A binder to this site on a Bacteroidota type II toxin-antitoxin mRNA interferase toxin (RelE/StbE family) faces two kinds of chemistry at once. Aromatic and aliphatic side chains, which favor burial, lie beside lysines, whose charges need water or a polar partner. The binder here is an antibody Fv.

Target sequence: MGKYKLTFSSKFKKDFKKHQYNPKEVSALMDILGLLTDGGAQAIPDKFKAHKLLGNYKGLWECHVLPDLLLIWDQEDVPFKEIHLIRLGTHSQLFY

Starting design: VH: QVQLQQPGAELVKPGASVKLSCKASGYTFDFSMMHWVKQRPGRGLEWIGRIDNDDGETKYNEKFKSKATLTVDKPSSTAYMQLSSLTSEDSAVYYCARYLLLGFGLLDYWGQGTTVTVSS VL: QAVVTQESALTTSPGETVTLTCRSSTGAVTDDHFPNWVQEKPDHLFTGLIGGLSKRMPGVPARFSGSLIGNKAALTITGAQTEDEAIYFCALLYKEVWVFGGGTKLTVL

Backbone model:
């Protein structure tokens, strides 16, 4: 079983509401979430620049959904495959 | 197994109010929005409004802003629409329809509708 | 307020391709309107088919597709079947407010 269960933080839900009526952003995000569901961070193609973060988000993952739209998530493989969506936004919104 | 359960009919008098229910099952209720739609014969569909099932935030079609009030009860996974000051123009079938967050803006599952009849 | 307009009725035959259209009174339909297509079958049975312009719901047959054609949203049924006889509504989003078209009655003979 390679699929991940996705969950959402309250802050991610608030972030997503700012983007929910942008069809380009929604489409790109849904493609990334499909890949994450199927295989986690390792399923993300290199062009989306998935990597682990340092600093305030240490241990969390990030990728570029679009050049200036970032997704931050937490990934657990044990005991169950779970992905917790944390933040969605521009670099300045998420990092100042 | 996604289901939106609505009562089939409500018979009400002019000037009264009615509260329509929509009980959701088979999915995570509070990661979704509930939309409400009015259908009259020959008049097509009219969007009434929607409510965020998590925090209760609402948006209404301006036409219905003084007519309809949307609420949710998260513990019972039930959305409500109250219609006030009923007239014959309010006789219609009223549907609830699910909108998943992260679901491409689609009203995918619909309730069977509640037929509201306003009679003198 | 925006008006969304659809053909009132179309007739097709099994195996034929038919296209239903959805026009906005405000100008060209774009993906910013999040075109939605909903099917109504007898006994008020409503099912979402297409959202976000072209995204087909799980379980919706592949013969249904959504697109933009000219200045309109379009629902195309490639190889229509008799069970596709229904009323089809489009909905367009205008700054968080949804507006439905009048619906197209599709007859398959």

Every structure and effect on binding described here comes from computation, not experiment. Numbering is sequential along each chain rather than by an antibody scheme.

At the start, heavy-chain Leu101, Leu102 and Phe104 of CDR-H3 cover a nonpolar patch formed by target Phe8, Phe16, Val26, Met30 and Leu33. Acidic side chains in CDR-H2 pair with target Lys13 and Lys17, and the light chain rests on the target loop from Tyr21 to Pro23. This design is the first lead.

## Variant 1

Heavy-chain F104E with light-chain F34M seems to diminish predicted affinity. Heavy-chain Phe104 lies against target Val26 and Met30, whereas glutamate only grazes Met30. In CDR-L1, light-chain Phe34 spans target Tyr21, Asn22 and Pro23, but methionine keeps only Tyr21. Some CDR-H2 salt bridges also disappear. Both changes plausibly cost nonpolar contact, although their shares cannot be separated.

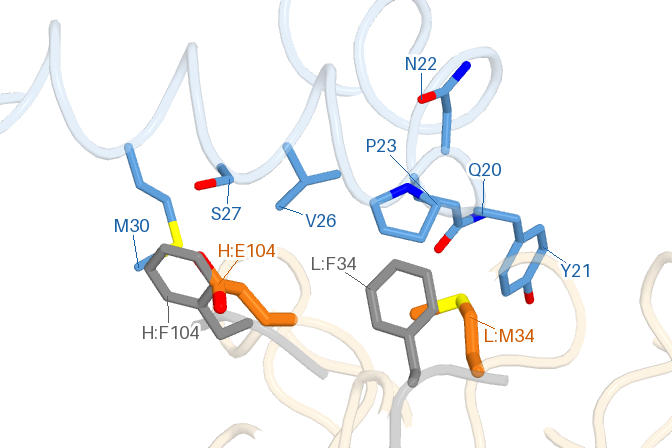
Light-chain F34M and heavy-chain F104E near target Tyr21, Pro23, Val26 and Met30, with old side chains gray, new ones orange and target residues blue. These views use one predicted model apiece and draw its polar contacts as dashes; only those that persist from model to model count as bonds in the text.

## Variant 2

Per the model, heavy-chain F31V/L102R with light-chain D32F probably lowers affinity for the target. In the current lead, heavy-chain Phe31 touches target Phe8, light-chain Asp32 touches target Pro23, and heavy-chain Leu102 sits among target Phe8, Phe16, Met30 and Leu33. The variant cannot be placed reliably, so its contacts are unknown. A charged arginine in that nonpolar pocket is a likely liability, though it is not tested alone.

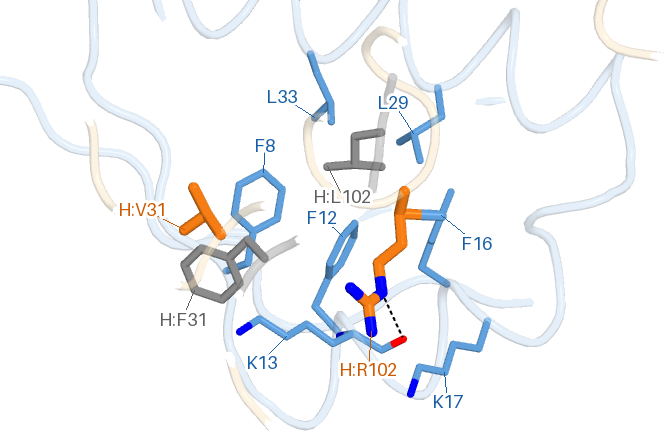
Heavy-chain F31V/L102R with target Phe8, Phe12, Lys13, Phe16 and Leu33.

## Variant 3

In silico, heavy-chain L102I with light-chain F34Y/L93A should lower affinity for the target. No dependable complex emerges, leaving only the old contacts to reason from. Isoleucine branches closer to the backbone than leucine and may fit the pocket at target Phe16 differently. On the light chain, tyrosine adds a hydroxyl beside the target loop, and alanine removes most of a CDR-L3 side chain that meets target Tyr21.

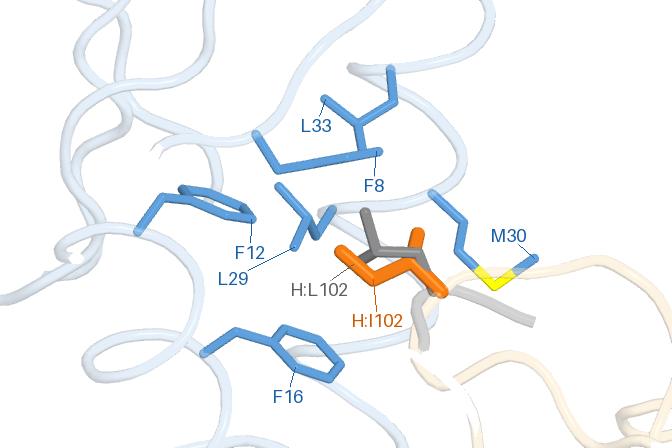
Heavy-chain L102I among target Phe8, Phe12, Phe16, Leu29, Met30 and Leu33.

## Variant 4

Heavy-chain D54G/D55W/F104W seems to diminish computed affinity sharply. The first two changes remove carboxylates that pair with target Lys13 and Lys17, and the third enlarges the ring facing target Val26 and Met30. The binding geometry becomes uncertain, so lost charge pairing and added bulk are only possible explanations.

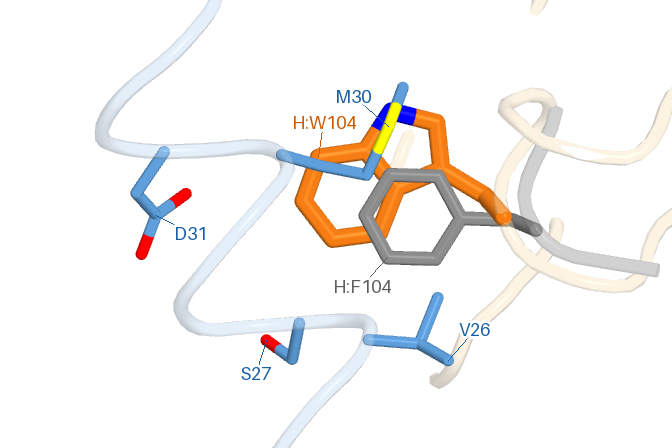
Heavy-chain F104W beside target Val26, Ser27, Met30 and Asp31.

## Variant 5

Per the model, heavy-chain F31L/D55I probably does not alter affinity for the target. Leucine preserves the CDR-H1 contact with target Phe8, while isoleucine gives up the salt bridge to target Lys17 and finds no stable partner. Heavy-chain Asp30, Asp52 and Glu57 also lose their polar links to the lysines. Neither the ring at heavy-chain position 31 nor the full charge network appears essential. The starting design remains the current lead.

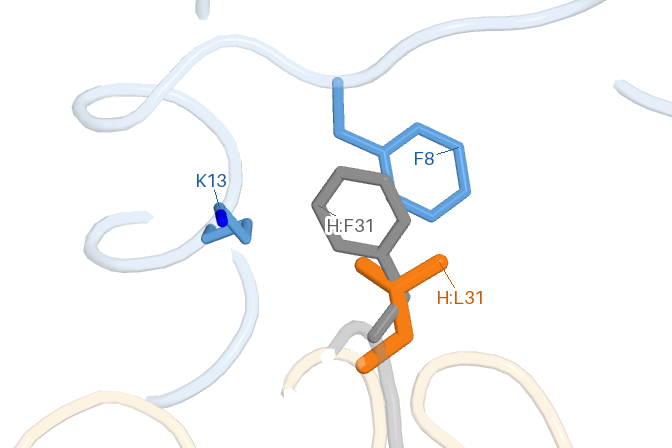
Heavy-chain F31L with target Phe8 and Lys13.

## Variant 6

In silico, light-chain E96V should lower affinity for the target. Glutamate and valine both lie against target Tyr21 from CDR-L3, so the local contact does not explain the decline. Elsewhere, heavy-chain Glu57 loses its salt bridge to target Lys17, but variant 5 tolerates that loss.

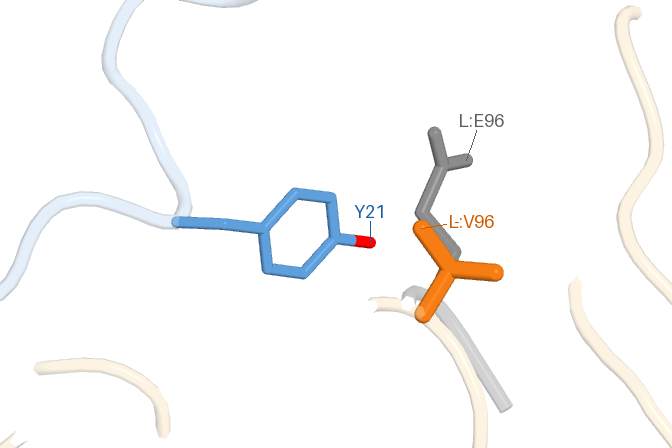
Light-chain E96V beside target Tyr21.

## Variant 7

Heavy-chain F31D seems to enhance predicted affinity, and this variant becomes the current lead. Aspartate touches target Phe8, as phenylalanine does. Heavy-chain Leu102 now also reaches target Phe12, and light-chain Leu53 in CDR-L2 meets target Pro23 and Val26. A small acidic residue may let the Fv settle more closely while complementing nearby target Lys13, although it forms no salt bridge at this stage.

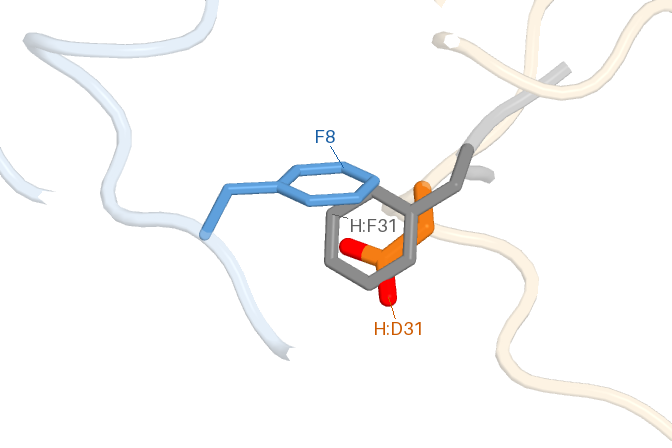
Heavy-chain F31D beside target Phe8.

## Variant 8

Per the model, heavy-chain F104Y probably lowers affinity for the target. Phenylalanine rests on target Met30 in the current lead, whereas tyrosine holds no consistent contact. The only chemical difference is a hydroxyl, which in this background may be costly to bury and may draw the ring away.

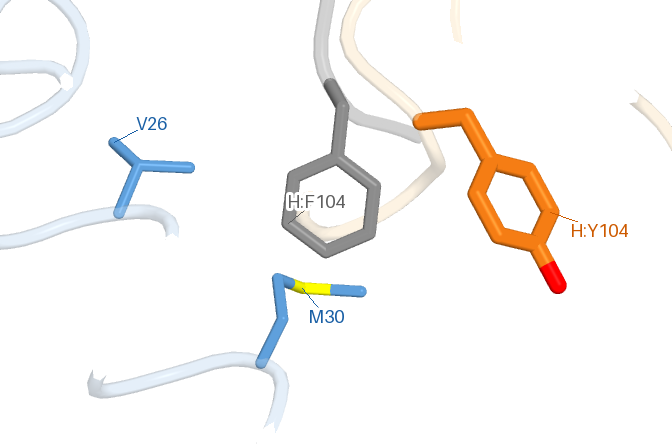
Heavy-chain F104Y with target Val26 and Met30.

## Variant 9

In silico, heavy-chain D30I with light-chain D31G should not alter affinity for the target. The hydrogen bond from heavy-chain position 30 to target Lys13 persists, as suits a bond made through the backbone. Light-chain Gly31 retains little of the aspartate's contact with target Pro23, at no evident net cost. Neither change is carried forward.

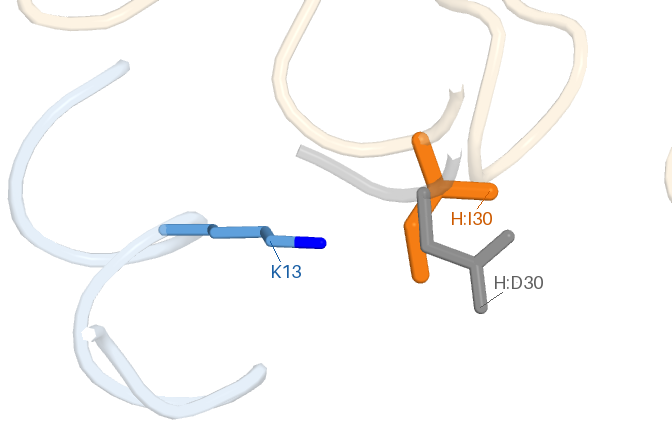
Heavy-chain D30I beside target Lys13.

## Variant 10

Heavy-chain M33Y/G103T seems to enhance modelled affinity, and both changes join F31D in the current lead. In CDR-H1, heavy-chain Met33 only brushes target Lys17, whereas tyrosine lies against target Gln20 and hydrogen-bonds to it. Heavy-chain position 103 has no stable contact before or after, but neighboring Phe104 gains target Phe16. Heavy-chain Asp55 and Glu57 lose their salt bridges to target Lys17. The tyrosine offers the more direct explanation, though threonine may help by restricting the CDR-H3 backbone.

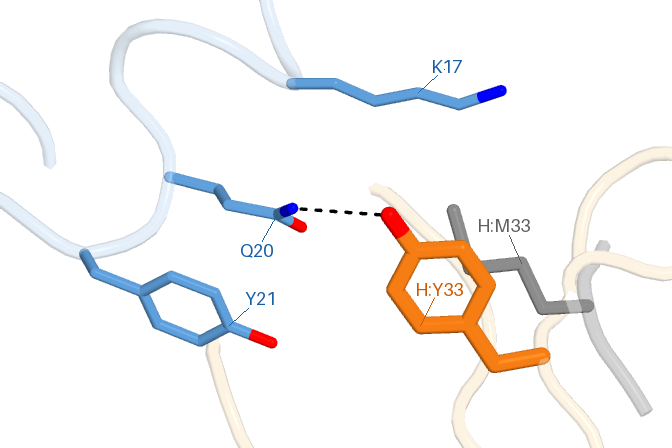
Heavy-chain M33Y with target Lys17, Gln20 and Tyr21.

## Variant 11

Per the model, heavy-chain Y33G with light-chain L93G probably lowers affinity by a wide margin. Removing these side chains erases their respective contacts with target Gln20 and Tyr21. The Fv shifts, separating heavy-chain Phe104 from target Phe16 and Val26, and light-chain Leu53 from target Pro23. The salt bridges from heavy-chain Asp55 and Glu57 return without compensating, which suggests that fit around the target loop matters more.

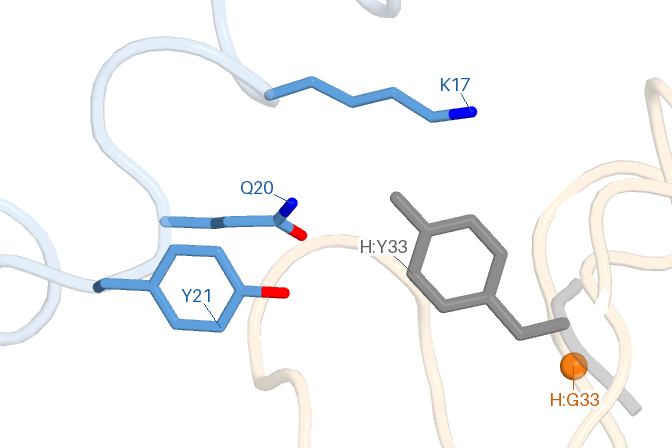
Heavy-chain Y33G with target Lys17, Gln20 and Tyr21.

## Variant 12

In silico, heavy-chain F104Y with light-chain D31W/L93M should raise affinity for the target, and all three changes enter the current lead. Light-chain Trp31 keeps the contact with target Pro23, offering the kind of broad aromatic face that often suits proline. Flexible light-chain Met93 keeps target Tyr21. Heavy-chain Tyr104 retains target Met30 but loses Phe16 and Val26, while heavy-chain Leu101 gains target Lys13 and Phe16. Because F104Y alone is unfavorable in variant 8, either the light-chain changes outweigh it or the altered background accommodates it.

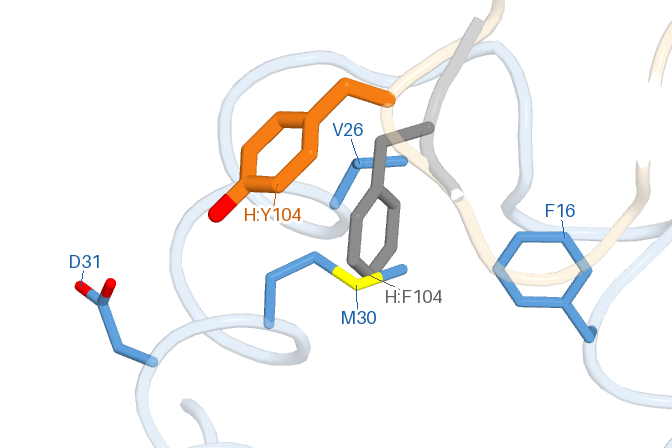
Heavy-chain F104Y with target Phe16, Val26, Met30 and Asp31.

## Variant 13

Heavy-chain Y99Q/G105P with light-chain W31E seems to leave predicted affinity intact. Heavy-chain Gln99 hydrogen-bonds to target Tyr21 and Pro105 presses against it, where the previous CDR-H3 residues make little or no contact. Light-chain Glu31 still meets target Pro23. However, heavy-chain Leu102 loses target Met30, and light-chain Leu53 loses target Pro23 and Ser27. Gains and losses may cancel, and the current lead stands.

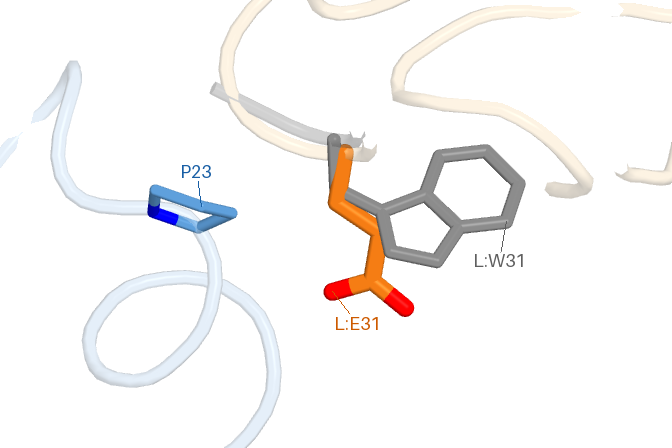
Light-chain W31E beside target Pro23.

## Variant 14

Per the model, heavy-chain T103S with light-chain L53M/E96D probably does not alter affinity for the target. All three changes are conservative. Heavy-chain Ser103 skims the nonpolar patch as threonine does, light-chain Met53 adds target Val26 to Pro23 and Ser27, and light-chain Asp96 keeps both its charge and target Tyr21. A new hydrogen bond from heavy-chain Tyr104 to target Asp31 brings no evident net benefit, and the changes are not retained.

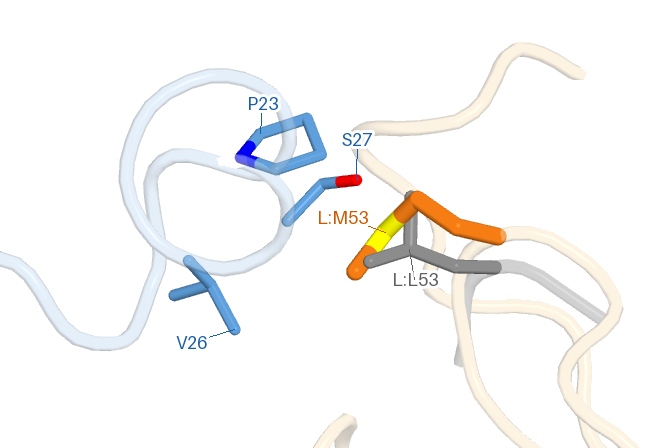
Light-chain L53M with target Pro23, Val26 and Ser27.

## Variant 15

In silico, heavy-chain D31I/Y104I with light-chain D32V should lower affinity for the target. In the current lead, heavy-chain Asp31 touches target Phe8 and forms a salt bridge with target Lys13; isoleucine keeps only Phe8. Heavy-chain Ile104 adds target Val26 to Met30, and light-chain Val32 stays on target Pro23. Heavy-chain Leu101 loses target Phe16 and Lys17, while CDR-H2 regains salt bridges. The missing CDR-H1 charge and looser CDR-H3 packing are plausible causes, but neither is isolated.

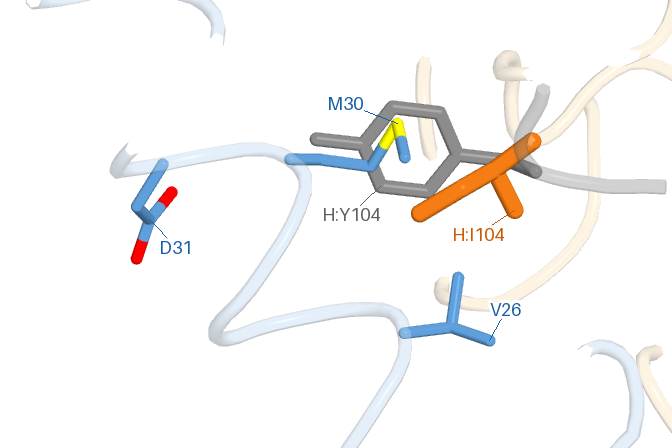
Heavy-chain Y104I with target Val26, Met30 and Asp31.

## Final design and site preferences

Variant 12 is the best design overall, with predicted binding far better than that of the start. It carries heavy-chain F31D/M33Y/G103T/F104Y and light-chain D31W/L93M, and its interface is modelled with confidence.

Final design: VH: QVQLQQPGAELVKPGASVKLSCKASGYTFDDSYMHWVKQRPGRGLEWIGRIDNDDGETKYNEKFKSKATLTVDKPSSTAYMQLSSLTSEDSAVYYCARYLLLTYGLLDYWGQGTTVTVSS VL: QAVVTQESALTTSPGETVTLTCRSSTGAVTWDHFPNWVQEKPDHLFTGLIGGLSKRMPGVPARFSGSLIGNKAALTITGAQTEDEAIYFCALMYKEVWVFGGGTKLTVL

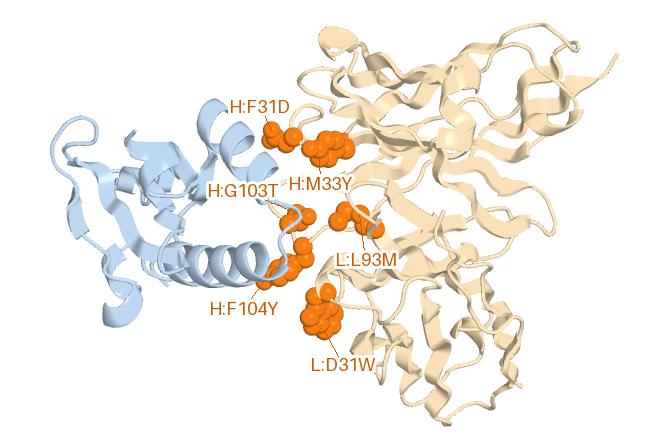
The whole final complex, with the target pale blue, the binder pale orange and side chains that differ from the start as orange spheres.

The predictions favor a nonpolar center, with heavy-chain Leu102 among target Phe8, Phe12, Phe16, Met30 and Leu33, and heavy-chain Leu101 alongside. Every lead has phenylalanine or tyrosine at heavy-chain position 104 against target Met30, although tyrosine shows no advantage on its own. Near target Phe8 and Lys13, aspartate at heavy-chain position 31 is the only gain traced to a single change. Heavy-chain Asp52 and Asp54 also pair with the lysines, while the salt bridges from heavy-chain Asp55 and Glu57 appear dispensable.

Around the target loop from Gln20 to Pro23, the predictions favor substantial side chains: a hydrogen-bonding tyrosine at heavy-chain position 33, together with light-chain Phe34 and leucine or methionine at light-chain positions 53 and 93. Light-chain position 96 fares better with an acid than with valine, whereas light-chain position 31 appears permissive.

The changes to avoid, on computed evidence from combined changes, are charge at heavy-chain positions 102 and 104, reshaping heavy-chain Leu102, added bulk at heavy-chain positions 55 and 104 together with loss of Asp54, and trimming the side chains that hold target Gln20 and Tyr21.